The target is ribosomal protein L7Ae from Eubacteriales.

Target sequence: MKNQVLSLLGIARRAGRLSLGHDAVDEALKKREAKLIILARDVSARTATHAQKAAQQAEIPCLALADGMEEIGMALGKKAGVIAVNDQGFAKRLTELANEAADKREG

Starting minibinder sequence: QRLEKLFSLEDGDIKIELYILGEAGKDEYLLLARVFYRKGKNEKFKPVFLSAWPAVPLSDDPKENRKVLKESAKEVLEFAKKIIKKQQ

Predicted complex (target, then binder):
Amino acid sequence: MKNQVLSLLGIARRAGRLSLGHDAVDEALKKREAKLIILARDVSARTATHAQKAAQQAEIPCLALADGMEEIGMALGKKAGVIAVNDQGFAKRLTELANEAADKREG
Amino acid sequence: QRLEKLFSLEDGDIKIELYILGEAGKDEYLLLARVFYRKGKNEKFKPVFLSAWPAVPLSDDPKENRKVLKESAKEVLEFAKKIIKKQQ
């Protein structure tokens, strides 16, 4: 099954609606541009905690992917452990896809 | 990869489910929180969003683990109230 979340992230990056990496994500949060924070599966606990707390302070969700930085790098052309989605439409669709994937993974 | 539910909390029209997302260190685990909402008592809960949540210590003691998870779920609940309020 093709990975719909990574495919949509690729589209969002080509549209200029992503910030990739710690510094760009922090800037997007300061400017109130970020609508959703995304974490790769294999980020360090320290990185995950920092991003989770920053998302909570911005009152936006922090989506954890099943994909690691290697898979994200292949889909986006650049490895990233933390990503900001700077568009509400993309953020909403990514959330819907993540919930659909989670529903399929419940046993 | 299958998600196994560790804990759930229902408070009125909001339901929180907690899952293990991964290990964060010795006896510490990152959590995945799923948030569900319903428009009324007779409506089904529908997923609204999901979020990674800061790691918690879990041990061999089920009673202590339940207490830790309940505290995390209460924090998620307060966060969820803010998110859902913004959508109204």

All the structures and binding outcomes here come from computation, and none has been measured.

The first mutant changes Val48 to Gly and Ala52 to Leu, both on the binder's fourth strand. Val48 only grazes target Thr95 and Asn99, while Ala52 rests against target Gln52 and pairs its backbone with that of target Cys62. Following these edits, predicted binding is greatly reduced relative to the starting design, which remains our reference. The model cannot place the binder reliably. Leucine may crowd the paired strands, or glycine may loosen its own.

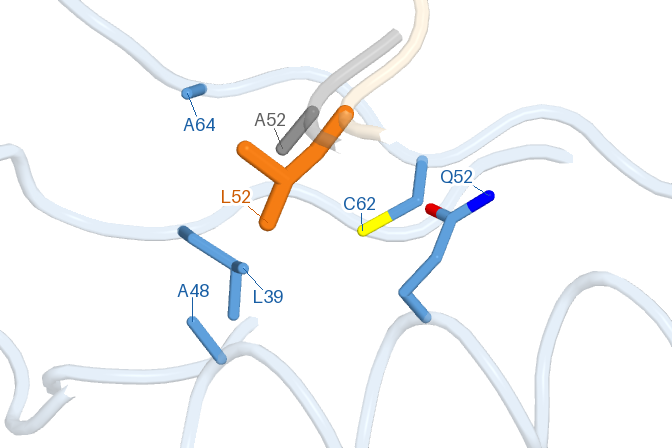
Ala52 to Leu near target Leu39, Gln52, Cys62 and Ala64, with the old side chain gray, the new one orange and target residues blue. Each close-up shows one of several predicted models, with close polar atoms joined by dashes; a bond that most other predictions lack is treated as absent in the text.

Next is Leu3 to Glu, in the binder's N-terminal loop. The leucine lies against target Ala102 and Arg105, sharing a backbone hydrogen bond with the latter. This edit lowers predicted affinity. No dependable docked structure emerges, but a carboxylate is probably a poor substitute for nonpolar packing, even beside an arginine.

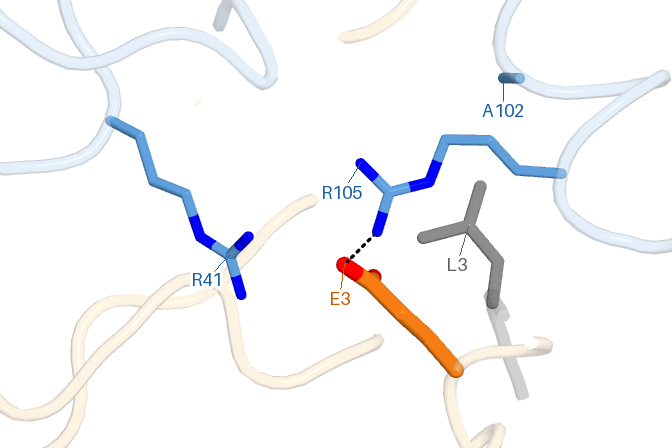
Leu3 to Glu, with target Arg41, Ala102 and Arg105.

Glu17 to Asn, on strand two, comes with Ser51 to Ile, on strand four. Glu17 sits near the like charge of target Glu106, and Ser51 hydrogen-bonds to the backbone of target Cys62. Computed affinity after these edits is much improved, and this mutant becomes the reference. Asn17 makes no lasting contact, and Ile51 only brushes target Pro61 and Cys62. Relief of charge repulsion is a plausible reason, though neither edit is tested alone.

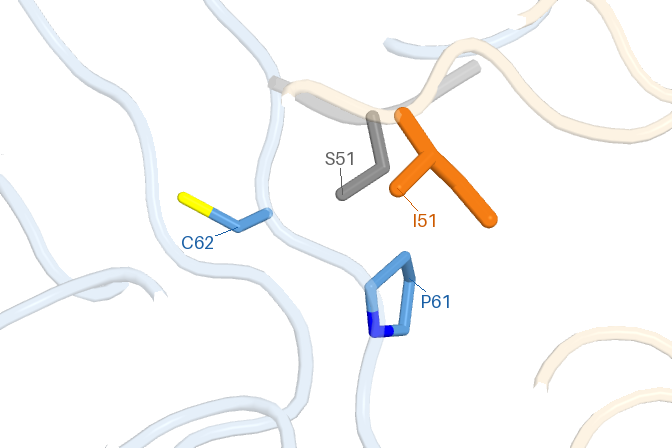
Ser51 to Ile, with target Pro61 and Cys62.

On that background, Glu23 to Ala is paired with Ile51 to Ser. Glu23, on strand two, has no steady partner, and Ile51 has only those light contacts. When both are introduced, the modelled complex is tighter, so the reference now carries Asn17, Ala23 and the original Ser51. The serine regains its hydrogen bond and sits against target Pro61, while binder Lys82 gains a salt bridge to target Glu59. Ala23 stays clear of the target. The restored serine may explain the gain, but removing the charge could also contribute.

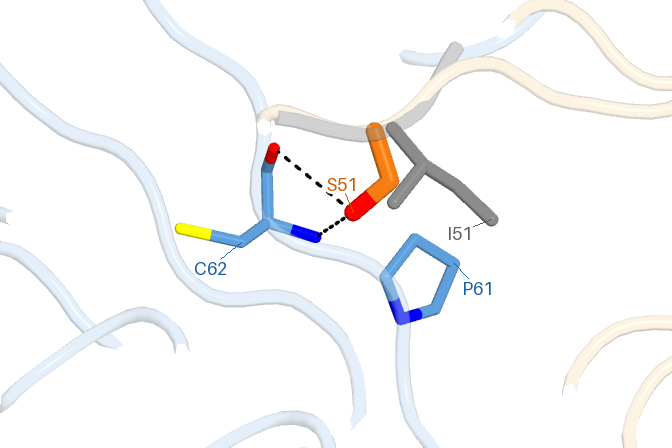
Ile51 to Ser, with target Pro61 and Cys62.

Arg34 to Ala and Phe36 to Glu both fall on strand three. Arg34 hydrogen-bonds to target Asn99, leans on Ala102 and forms salt bridges with Asp103 and Glu106 of the same helix. Phe36 just reaches that glutamate. The model judges this mutant strongly detrimental and finds no convincing placement for it. Removing a positive charge and adding a negative one beside an acidic patch could each do harm.

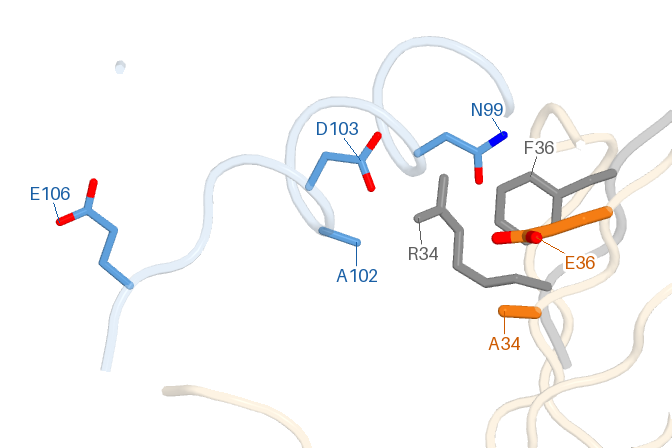
Arg34 to Ala and Phe36 to Glu, with target Asn99, Ala102, Asp103 and Glu106.

Ala52 to Phe alters the residue that touches target Gln52 and pairs with target Cys62. Following this edit, predicted binding falls sharply. The ring contacts target Leu39 and Ala64, the backbone pairing disappears, and binder Leu21 loses its own contact with Ala64. Bulk here apparently pries the strands apart, which would also fit the earlier mutant containing Leu52.

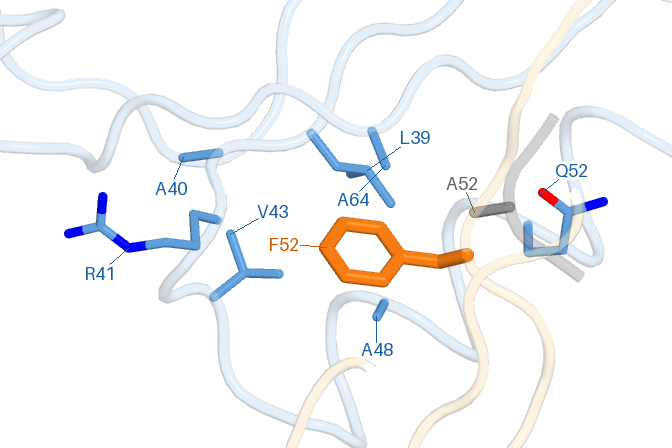
Ala52 to Phe, with target Leu39, Gln52, Ala64 and their neighbours.

Ser51 to Tyr replaces the side chain that meets target Pro61 and bonds to the backbone of target Cys62. The edit lowers expected affinity considerably. Tyrosine still touches the proline but loses the hydrogen bond, and binder Val48, Phe49 and Lys82 lose contacts too. Since Ile51 also lacks that bond yet appears in an improved mutant, the size of the ring is probably part of the problem.

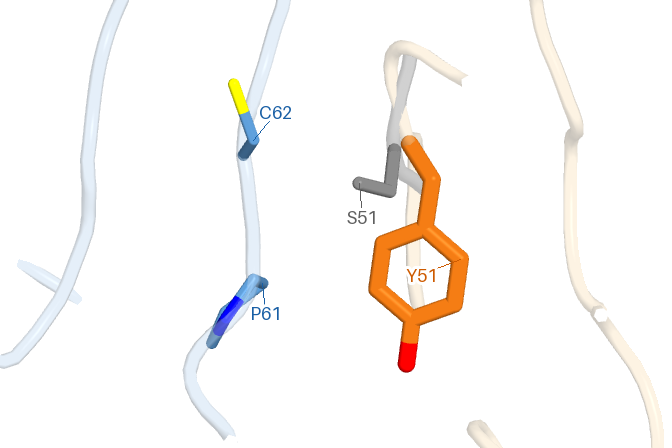
Ser51 to Tyr, with target Pro61 and Cys62.

Leu30 to Val, on strand three, accompanies Phe79 to Val, on the binder's helix. Leu30 skims target Gln52, whereas Phe79 covers target Gln56, Glu59 and Ile60. Predicted affinity after these edits is much reduced. Val30 keeps the same faint contact, but Val79 reaches only Glu59. Lost aromatic coverage seems the likelier cause, although the edits are not separated.

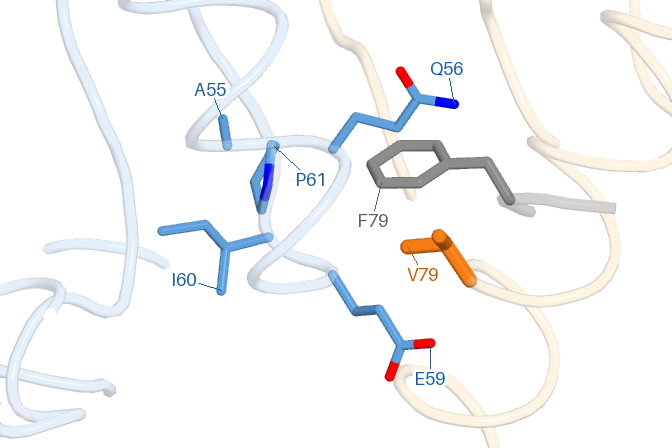
Phe79 to Val, with target Ala55, Gln56, Glu59, Ile60 and Pro61.

Leu3 to Trp changes a residue that, in the current reference, nestles against target Ala102, Arg105 and Glu106. When it is introduced, the modelled complex is far weaker. Tryptophan keeps the contacts with Ala102 and Arg105, including the backbone bond, and drops Glu106. That hardly explains so large a penalty; perhaps the indole fits awkwardly.

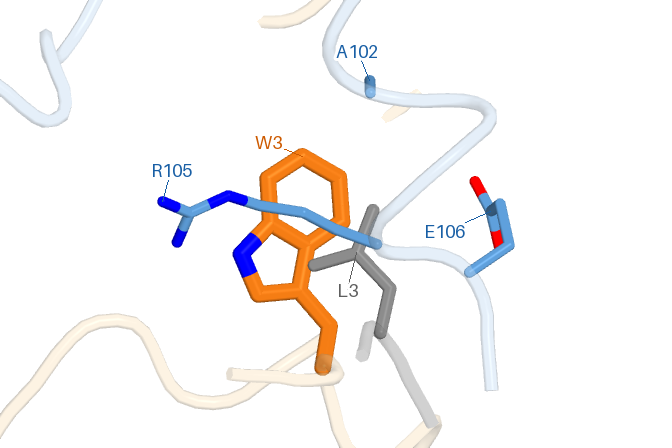
Leu3 to Trp, with target Ala102, Arg105 and Glu106.

In the same loop, Arg2 to Asn replaces a residue resting on the target's terminal Gly107. The computed verdict is detrimental. Asn2 makes only glancing contact with target Arg105, so it may be too short to hold the end of the target chain.

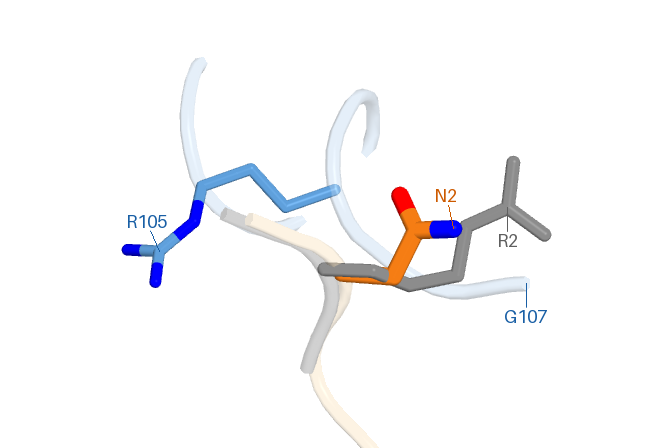
Arg2 to Asn, with target Arg105 and Gly107.

Asp13 to Asn neutralizes a binder loop residue with no persistent target contact. Following this edit, predicted binding is essentially unaltered, and the reference keeps Asp13. The asparagine finds no partner either, presumably lying too far away to matter.

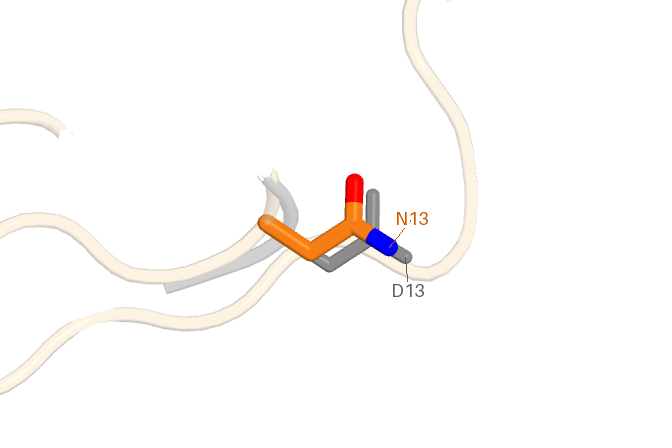
Asp13 to Asn, with no target residue near enough to draw.

Trp53 to Phe and Pro54 to Gln sit where strand four runs into a loop. Both original residues touch target Gln56, and the proline also meets target Gln52. Together the edits lower predicted affinity. Phe53 shifts to target Gln52 and Gln54 to target Thr49, while binder Ser51 and Ala52 lose packing. The broad indole, the rigid proline or both may keep this strand seated.

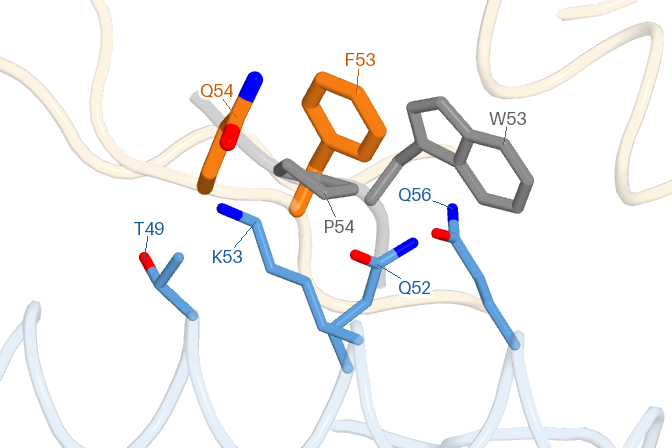
Trp53 to Phe and Pro54 to Gln, with target Thr49, Gln52, Lys53 and Gln56.

Another mutant combines Trp53 to His with Lys82 to Tyr. Trp53 lies on target Gln56, and Lys82 reaches from the binder's helix to form a salt bridge with target Glu59. Modelled affinity after these edits is greatly reduced. The binding geometry is too uncertain to read, but a smaller ring and a lost charge pair are both reasonable suspects.

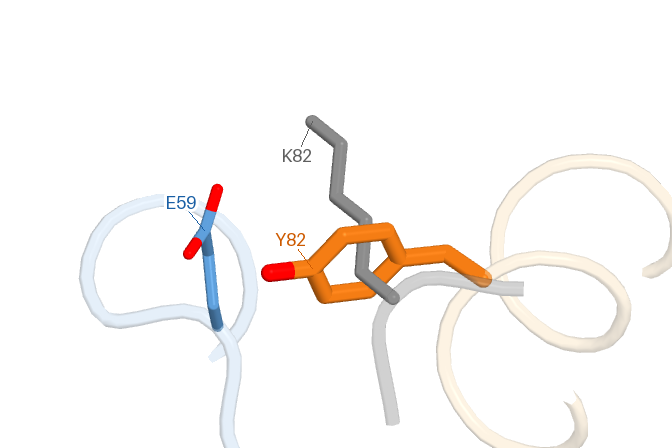
Lys82 to Tyr, with target Glu59.

Pro47 to Leu and Leu50 to Tyr are both on strand four. Pro47 touches target Asn99, and Leu50 tucks among target Leu63, Ala98 and Asn99. With these edits in place, the predicted complex is much weaker, and no trustworthy arrangement emerges. Tyrosine may overfill a largely nonpolar site, though replacing the proline could matter too.

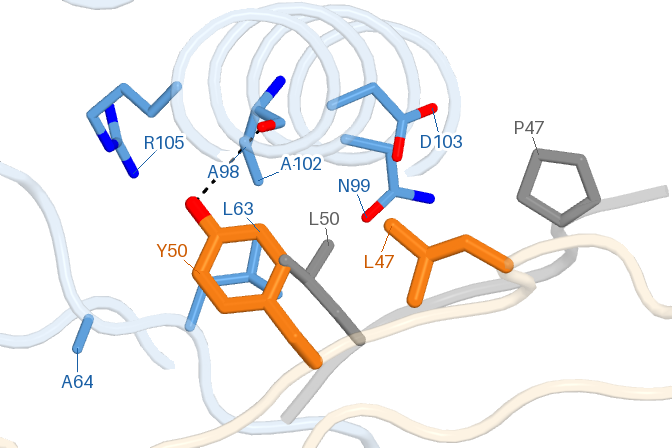
Pro47 to Leu and Leu50 to Tyr, with target Leu63, Ala98, Asn99 and nearby residues.

Val48 to Asn changes a strand-four residue whose backbone hydrogen-bonds to target Asn99. The model's verdict is beneficial, and this mutant becomes the reference. Asn48 makes the same backbone bond, so the contacts do not explain the gain. A polar side chain may simply suit these surroundings better.

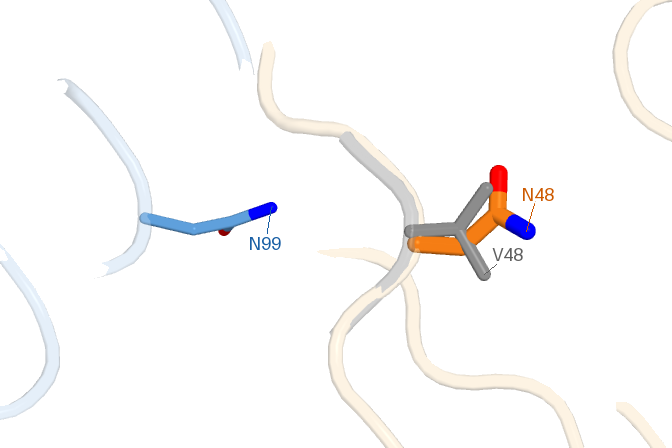
Val48 to Asn, with target Asn99.

Tyr19 to Asn, on strand two, is made with Pro54 to Tyr. Tyr19 both lies against and hydrogen-bonds to target Glu106, while Pro54 touches target Gln52. Following these edits, computed binding drops steeply, and the binder's position is left unresolved. Asparagine may not reach the glutamate, and tyrosine may disturb the loop that proline shapes.

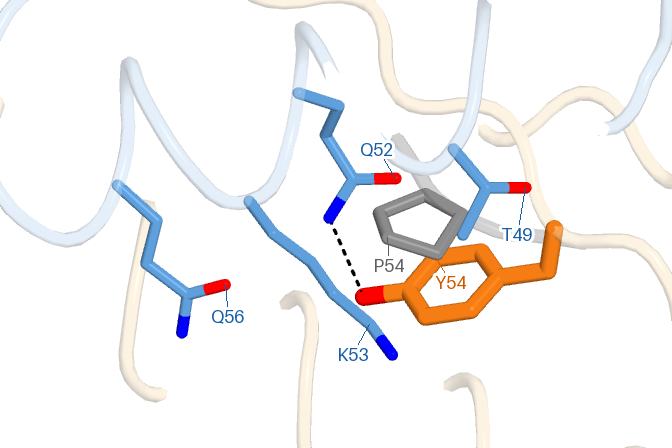
Pro54 to Tyr, with target Thr49, Gln52, Lys53 and Gln56.

Lys86 to Arg falls on the binder's helix, where the lysine lies along target Glu59, pairs with its charge and hydrogen-bonds to its backbone. The edit keeps predicted affinity about the same, and Lys86 stays. Arginine reproduces these interactions, suggesting that either long, positive side chain will serve.

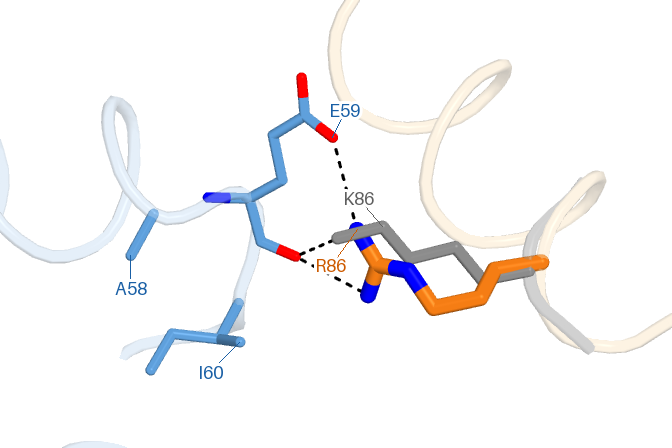
Lys86 to Arg, with target Ala58, Glu59 and Ile60.

Gln1 to Ser comes with Pro47 to Thr. The backbone of Gln1 hydrogen-bonds to target Arg105, and Pro47 rests on target Asn99. Expected affinity after these edits is reduced. Thr47 keeps that packing and adds hydrogen bonds to target Asn99 and Asp103, but Ser1 scarcely reaches Arg105, and binder Leu3 loses its hold on target Ala102 and Arg105. Loosening the N-terminal loop seems to outweigh the new bonds, whichever edit causes it.

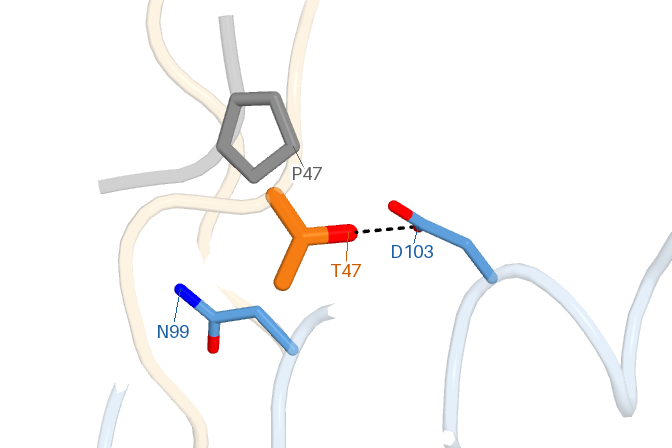
Pro47 to Thr, with target Asn99 and Asp103.

The best design of the series carries Glu17 to Asn, Glu23 to Ala and Val48 to Asn. It is predicted to bind far better than the start, with a confidently modelled interface.

Final sequence: QRLEKLFSLEDGDIKINLYILGAAGKDEYLLLARVFYRKGKNEKFKPNFLSAWPAVPLSDDPKENRKVLKESAKEVLEFAKKIIKKQQ

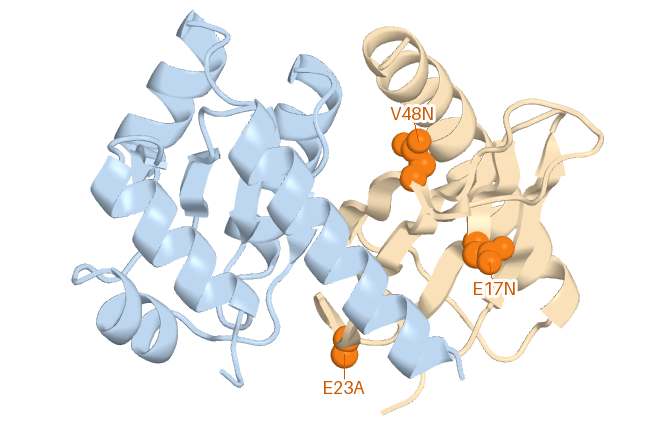
The whole final complex, with the target pale blue, the binder pale orange and side chains that differ from the start as orange spheres.

The predictions favor a binder that lays a strand against target Cys62, with small residues at the pairing point: Ser51 to bond to the target backbone, and Ala52 to let the strands approach. Aromatic rings fare badly at either position. Around them, the favored design keeps nonpolar Leu50 on target Leu63 and Ala98, Pro47 on target Asn99, and Trp53 and Pro54 on target Gln56 and Gln52, although these are tested only in paired edits. At binder position 48, asparagine is preferred to valine.

Along the target's C-terminal helix, the predictions favor leucine at binder position 3 over a charged or bulkier residue, and arginine over asparagine at position 2. Paired edits suggest that acidic target Asp103 and Glu106 are best met by positive Arg34 and hydrogen-bonding Tyr19, with no carboxylate at binder position 17 or 36. Around target Glu59, the favored binder offers aromatic Phe79 and positive charges at 82 and 86, where the latter can be lysine or arginine. The things to avoid, by these predictions, are crowding the paired strands, placing acid beside acid, and giving up existing packing for extra hydrogen bonds.